# Side-chain substitutions in a minibinder against a bacterial DUF2787 protein

The target is a bacterial DUF2787 domain-containing protein, and the sequence used may represent one domain of it. Its binding site spans strands, adjoining loops and a helical face, mixing aromatic and aliphatic surface with polar side chains.

Target sequence: MIQKRYGDIALHDTFHHGLLAIIKQYDIPSHTQRIILNFRETSYYRTKEGLHPVEIQLYRISLSTPWQLICLTSFSYSDTQSHELEPELYFHLPNLWCYQPDCGAVSLEHPKIKTLLEAWMQTLACHLTQCSYDDIQLTMTSTFDATS

Starting 93-residue minibinder: LKEVLEFPEDFAEWAAENTELFGDPSEFLGEDIEEDEDGSYVTQMLLALKEDGGDPEKRKEKLKKKSKKEKKKIRKRILKMLKAFFLKVYENQ

Here is the predicted structure of the unmutated complex.
Amino acid sequence: MIQKRYGDIALHDTFHHGLLAIIKQYDIPSHTQRIILNFRETSYYRTKEGLHPVEIQLYRISLSTPWQLICLTSFSYSDTQSHELEPELYFHLPNLWCYQPDCGAVSLEHPKIKTLLEAWMQTLACHLTQCSYDDIQLTMTSTFDATS
Amino acid sequence: LKEVLEFPEDFAEWAAENTELFGDPSEFLGEDIEEDEDGSYVTQMLLALKEDGGDPEKRKEKLKKKSKKEKKKIRKRILKMLKAFFLKVYENQ
């Protein structure tokens, strides 16, 4: 289960379904509280052309609650000469803000930023449906506190 | 198709003309930055942004009003980024 609504923002059904299908492919221990999904087209790192890498972080308050999307981030090389992959767009869903390195941070509640996120999610959903990423990794980063 | 081609230009132009609406990301960063042992790119980015927000001189520089020349550069970089990201969908159909 993945939470669908964040303030006025709702995840597109295709994007939500695609994420859920990917997460179901992993055996996630019941004590896992935070996971990180990384989506890559490995040739992009050599050619600097193609699908920009994406990272999605998810968190759950408890075992009985749905996964909450924390952030959606894409990365790119600034040019073919660059050796450093840098964030290009960052969306934080629970606190509703967006970061773009050239401009700075802004509320995700602004209509222009909502439209940007919607287009971004539709694009990613298309790539997930077409299985365009050749390297998908899930990392487990935190656990619930141990209670007897 | 036409909406996809127009959205990147429309957004890039809007963002460049409205740079004052954007602020320091440290103002949005609360207690929710969790460190991990591997230090993902996102975690490293967020930690650096929080540290820069604690430096008054770096904060003042980030909040400076942008010149017309700087706004033109911002528009071009954003437009290039969006075209590369969004138009890929149509090329793969």

All structures, and all gains, losses or ties in binding, are computed estimates rather than measurements. Each round modifies the template, meaning the best design so far, and is compared with it. Substitutions arrive together, so individual contributions can only be inferred. Residues belong to the binder unless labelled as the target's.

## Round 1: Phe22Ala + Ile74Met + Phe85Val

Predicted binding is weaker with Phe22Ala + Ile74Met + Phe85Val, and the starting design remains the template. The loop residue Phe22 covers target residues Cys103 to Val106, which alanine scarcely reaches. In helix 4, Val85 retains target Trp120 but loses target His52 and Thr123. Met74 adds target Cys103, apparently too little to offset the removal of two rings.

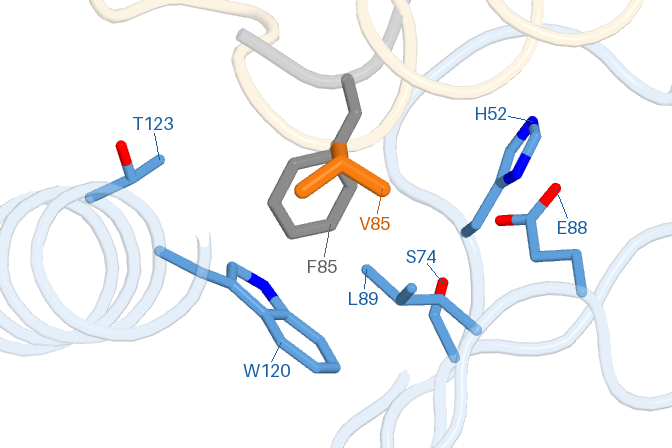
Phe85Val near target His52, Trp120 and Thr123, with the old side chain gray, the new one orange and target residues blue. Throughout, dashed lines are the polar contacts of just the one model drawn; only those that persist from model to model count as bonds in the text.

## Round 2: Phe28Tyr + Val42Ser + Lys62Arg

Computed binding goes up with Phe28Tyr + Val42Ser + Lys62Arg, and all three enter the template. The loop residue Tyr28 preserves ring packing on target Trp97, Ala105 and Val106 while adding a hydrogen bond to the backbone of target Ser107. In helix 2, Val42 rested against target Glu55, Thr73 and Tyr90. Serine instead hydrogen-bonds to the first two, plausibly a better match for this polar patch. Position 62 has no persistent contact before or after.

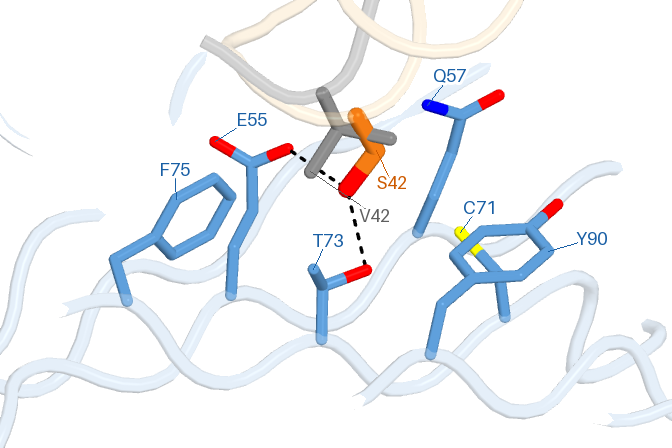
Val42Ser beside target Glu55, Thr73 and Tyr90.

## Round 3: Gly39Pro + Tyr41Leu + Val89Pro

The combination Gly39Pro + Tyr41Leu + Val89Pro is predicted to be beneficial and becomes the template. In helix 2, Leu41 gives up tyrosine's backbone hydrogen bond to target Glu55, but extends hydrophobic packing from target Phe75 to target Leu85. Position 89 shifts its contact from target Cys126 to His127. Pro39 makes no lasting contact, although it may stiffen the loop preceding helix 2.

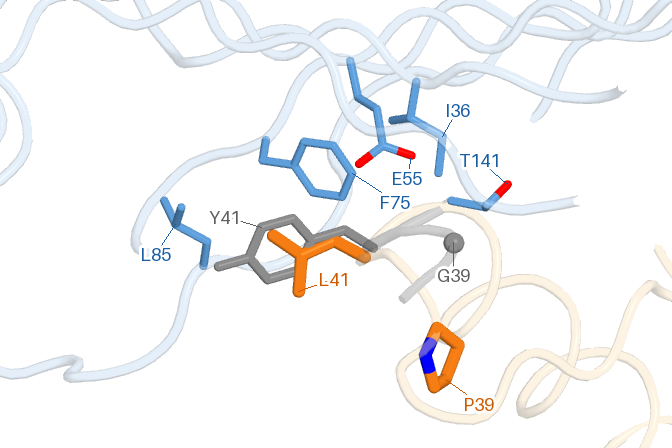
Tyr41Leu and Gly39Pro with target Ile36, Phe75 and Leu85.

## Round 4: Leu41Lys + Met45Trp + Ile78Trp

With Leu41Lys + Met45Trp + Ile78Trp, computed binding goes down, and the template is unchanged. Lys41 brings charge to a hydrophobic patch and loses target Leu85. Trp45 meets the same target residues as methionine: Pro87, Tyr90 and Tyr99. Trp78 reaches beyond target Gln100 to Leu89, Cys103 and Leu116, so broader contact does not ensure a better prediction.

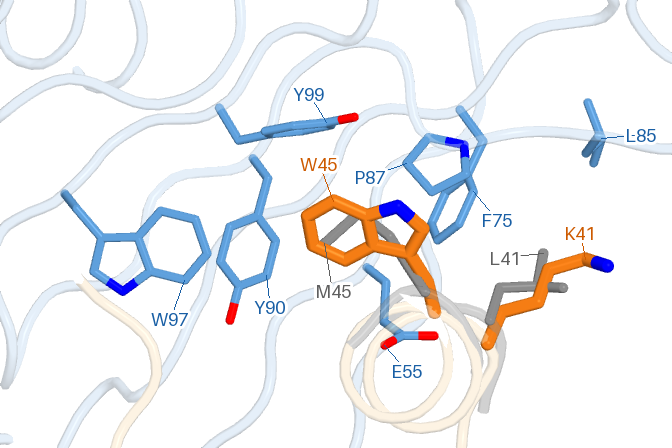
Met45Trp and Leu41Lys near target Phe75, Leu85, Pro87, Tyr90 and Tyr99.

## Round 5: Tyr28Gln + Ile74Ser + Arg77Tyr

Predicted binding is much weaker for Tyr28Gln + Ile74Ser + Arg77Tyr, which is discarded. Of the tyrosine's partners, Gln28 keeps only target Trp97. In helix 4, Ser74 largely withdraws from target Asp102, and neutral Tyr77 lies against that aspartate without replacing arginine's salt bridge. Both regions probably contribute to the decline.

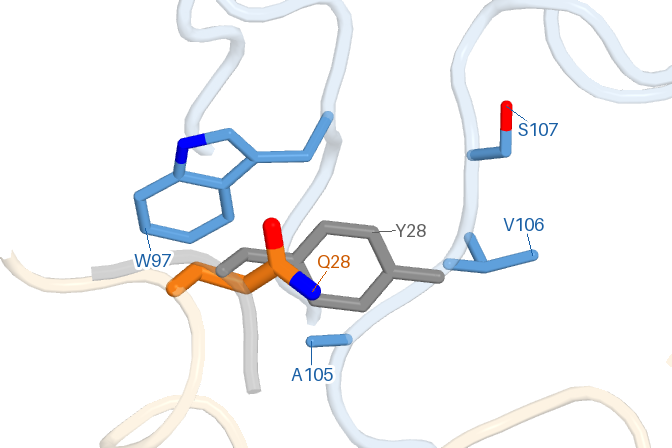
Tyr28Gln with target Trp97, Ala105, Val106 and Ser107.

## Round 6: Phe11Trp + Glu34Phe + Ser40Met

The set Phe11Trp + Glu34Phe + Ser40Met is predicted to be strongly deleterious and is dropped. In helix 1, Trp11 maintains packing on target Lys112, Ile113 and Leu116 and adds a hydrogen bond. However, the binder shifts: Phe34 leaves target Arg34 for Tyr59, and Met40 exchanges serine's hydrogen bonds to target Glu55 and Gln57 for contact with target Ile70. Those polar links may help position the loop.

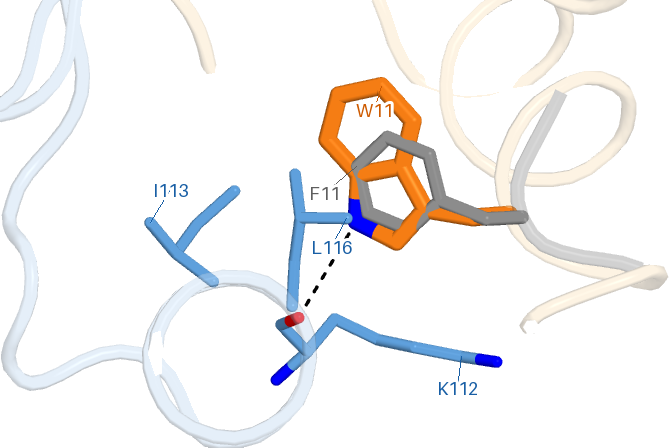
Phe11Trp against target Lys112, Ile113 and Leu116.

## Round 7: Phe22Arg + Phe85Leu + Phe86Met

Computed binding falls sharply with Phe22Arg + Phe85Leu + Phe86Met, so the template stands. The binder moves, and Arg22 abandons the patch around target Ala105, forming a salt bridge with target Glu109. Leu85 loses target Thr123, Leu124 and His127, while Met86 loses target Leu116 and Thr123. The aliphatic replacements appear to cover this helical face less well than rings.

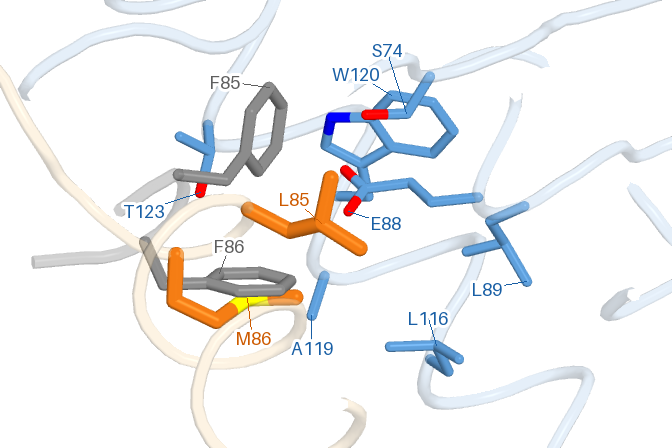
Phe85Leu and Phe86Met near target Leu116, Ala119, Trp120 and Thr123.

## Round 8: Phe22Tyr + Leu41Phe + Ile74Phe

Phe22Tyr + Leu41Phe + Ile74Phe yields far weaker predicted binding and is not retained. Tyr22 loses target Gly104 and Ala105, suggesting a poor fit for the extra hydroxyl. Phe41 adds target Glu86 and Pro87, and Phe74 adds target Cys103, but Lys88 loses its salt bridge to target Glu41. These mixed changes do not readily explain so large a drop.

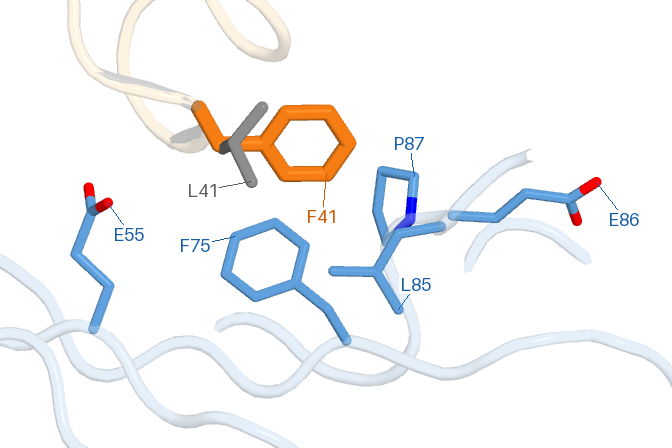
Leu41Phe beside target Phe75, Leu85, Glu86 and Pro87.

## Round 9: Leu41Ile + Leu46Met + Arg77Met

For Leu41Ile + Leu46Met + Arg77Met, computed binding goes down, and the template is kept. Ile41 no longer reaches target Leu85, perhaps because it branches closer to the backbone. Met46 preserves leucine's packing on target Tyr90 and Trp97. Uncharged Met77 forfeits the salt bridge to target Asp102, a likely cost.

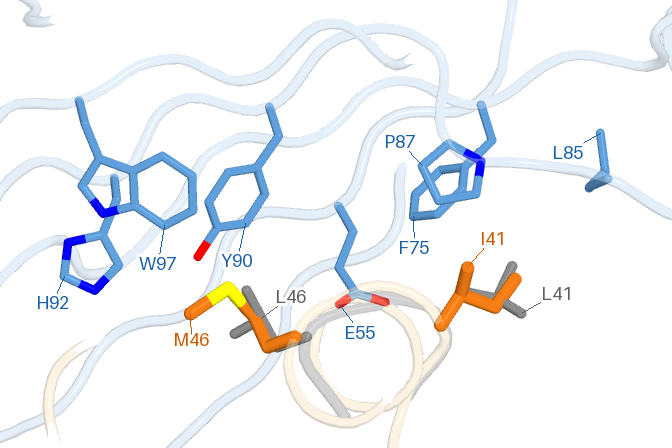
Leu41Ile and Leu46Met with target Phe75, Leu85, Tyr90 and Trp97.

## Round 10: Gly23Glu + Tyr28Leu + Lys88Thr

Gly23Glu + Tyr28Leu + Lys88Thr is predicted to be deleterious and is set aside. Glu23 keeps glycine's main-chain hydrogen bond with target Ala105. Leu28 gains a backbone hydrogen bond to target Trp97 but loses target Val106 and Ser107. Short, neutral Thr88 replaces neither lysine's salt bridge to target Glu41 nor its packing on target Leu51.

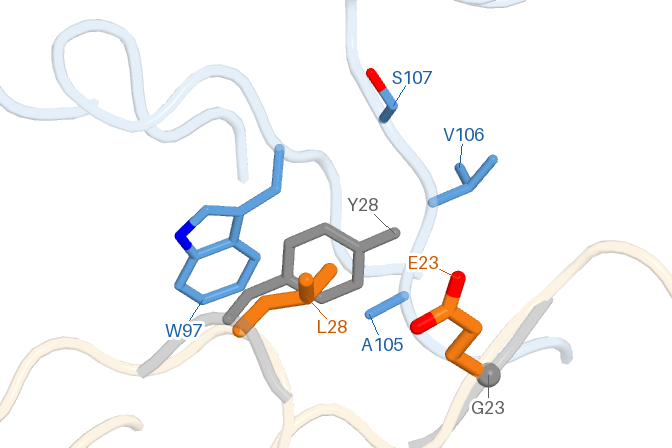
Tyr28Leu and Gly23Glu near target Trp97, Ala105, Val106 and Ser107.

## Round 11: Leu21Tyr + Tyr28Arg + Ser40Met

A large loss of predicted binding follows Leu21Tyr + Tyr28Arg + Ser40Met, leaving the template in place. Position 21 only grazes the target with either side chain. Arg28, like glutamine earlier, retains just target Trp97. Met40 settles against target Tyr59, Ile70 and Pro94, again sacrificing the hydrogen bonds that serine's small hydroxyl side chain allows.

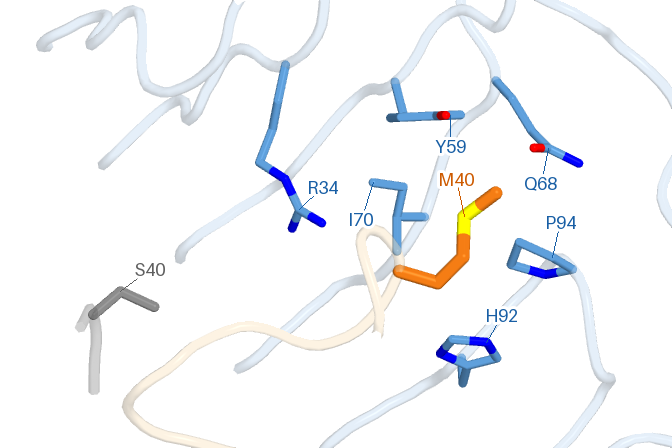
Ser40Met near target Tyr59, Ile70 and Pro94, with the old binder laid onto the new pose.

## Round 12: Thr19Met + Arg77Leu + Phe86Trp

Computed binding goes down steeply with Thr19Met + Arg77Leu + Phe86Trp, and none is carried forward. Met19 makes fuller contact with target Cys103 than threonine does, but Leu77 cannot pair with the charge of target Asp102. Trp86 loses target Trp120 despite its larger ring, suggesting that shape matters here as well as hydrophobicity.

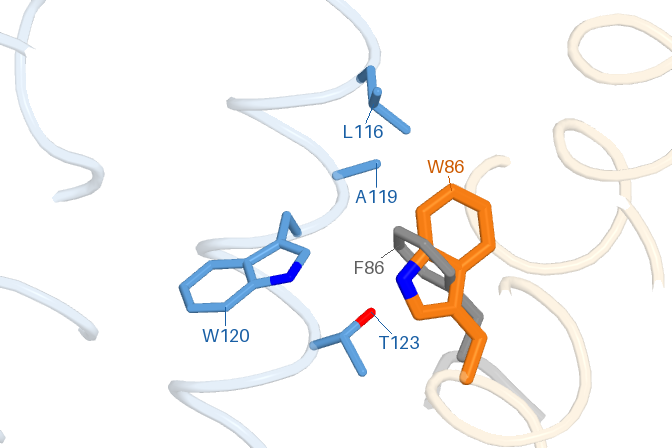
Phe86Trp against target Leu116, Ala119, Trp120 and Thr123.

## Round 13: Tyr28Phe + Leu41Glu + Leu49Met

Predicted binding is weaker with Tyr28Phe + Leu41Glu + Leu49Met, so the template persists. Phe28 preserves the ring packing but lacks the hydroxyl that bonds to target Ser107. Glu41, like lysine, keeps target Phe75 and loses target Leu85. Met49 rests on target Tyr99 as leucine does, making the other two substitutions the likelier causes.

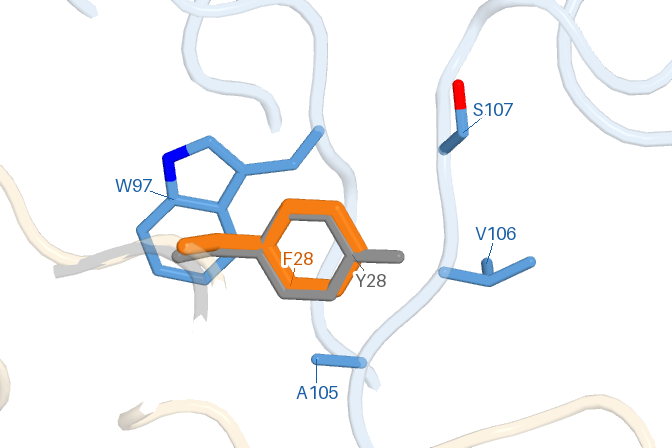
Tyr28Phe with target Trp97, Ala105, Val106 and Ser107.

## Round 14: Glu34Leu + Leu49Phe + Phe85Tyr

The variant Glu34Leu + Leu49Phe + Phe85Tyr lowers computed binding and is not adopted. Leu34 adds target Tyr59, and Phe49 adds target Trp97. Tyr85 gains target Ser74 and a hydrogen bond to the backbone of target Trp120, but loses target Leu124 and His127. Tyr28 also loses its bond to target Ser107. The lost interactions seem to outweigh the new ones.

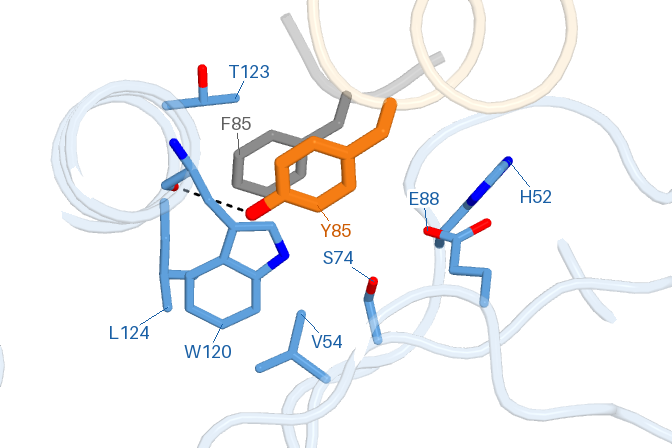
Phe85Tyr among target Ser74, Trp120, Thr123 and Leu124.

## Round 15: Ala15Lys + Ser42Gln + Leu82Trp

Ala15Lys + Ser42Gln + Leu82Trp is predicted to be highly deleterious and is discarded. The variant cannot be placed reliably on the target, so its contacts are unknown. In the template, Ser42 bonds to target Glu55 and Thr73, while Ala15 and Leu82 only skim target Cys103 and Leu116, respectively. All three replacements are larger, making crowding a possible explanation.

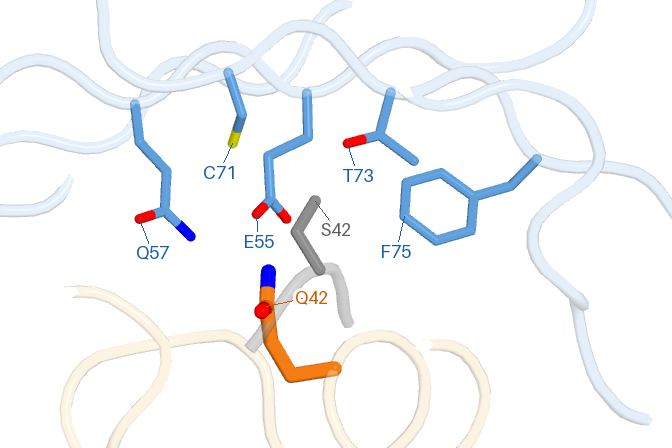
Ser42Gln near target Glu55, Gln57 and Thr73, with the variant laid onto the earlier design's pose.

## Round 16: Phe22Val + Tyr28Phe + Met81Val

With Phe22Val + Tyr28Phe + Met81Val, predicted binding is much weaker, and the template is unchanged. Val22 still meets target Cys103 to Val106, and Val81 still meets target Glu88 and Leu89, though smaller side chains probably bury less surface. Phe28 gains backbone hydrogen bonds to target Asn95 and Trp97 but loses target Val106 and Ser107.

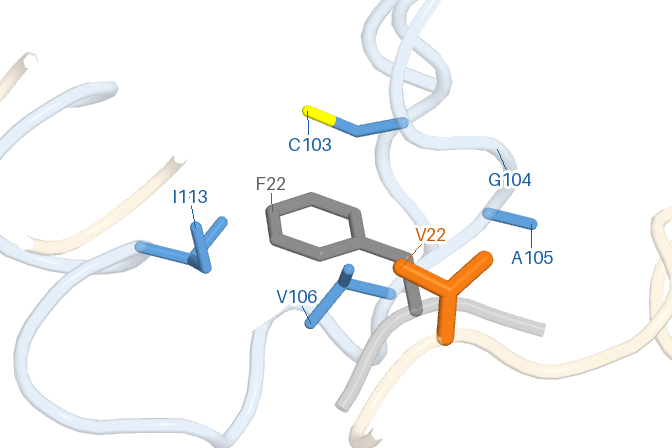
Phe22Val beside target Cys103, Gly104, Ala105 and Val106.

## The resulting design

The best design is the round 3 template, carrying Phe28Tyr + Gly39Pro + Tyr41Leu + Val42Ser + Lys62Arg + Val89Pro. Its predicted binding is stronger than that of the starting design, and its interface is modelled with confidence.

Final sequence: LKEVLEFPEDFAEWAAENTELFGDPSEYLGEDIEEDEDPSLSTQMLLALKEDGGDPEKRKERLKKKSKKEKKKIRKRILKMLKAFFLKPYENQ

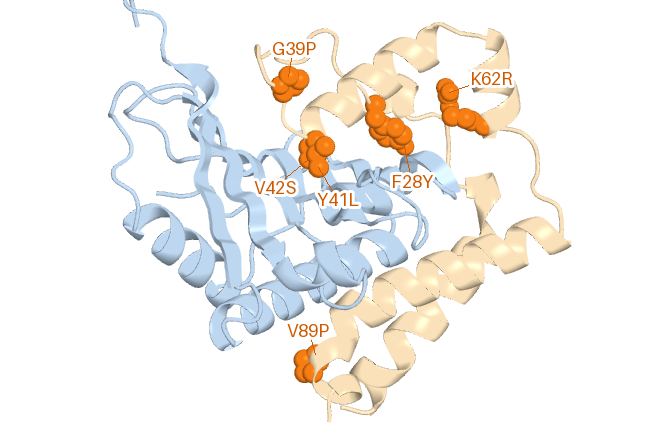
The final complex, with the target pale blue, the binder pale orange and side chains that differ from the start as orange spheres.

## What the predictions favor at this site

The predictions favor a largely aromatic interface. Phe7, Phe11, Trp14, Phe85 and Phe86 cover the target's helical face, and Phe22 covers target Cys103 to Val106. Tyrosine suits position 28, combining packing with a hydrogen bond to target Ser107. In helix 2, Leu41 fits target Phe75 and Leu85, while Met45, Leu46 and Leu49 supply hydrophobic contact around target Tyr90, Trp97 and Tyr99.

The polar patch at target Glu55, Gln57 and Thr73 appears to prefer small hydroxyl side chains, supplied by Ser40, Ser42 and Thr43. Positive charges at 77 and 88 complement target Asp102 and Glu41.

Changes to avoid, judging from these combined substitutions, include replacing the phenylalanines at 22, 85 and 86 even with other aromatics, enlarging the serines, charging position 41 and neutralizing Arg77. Extra bulk often adds contacts, yet the predictions favor keeping existing packing and polar pairings intact.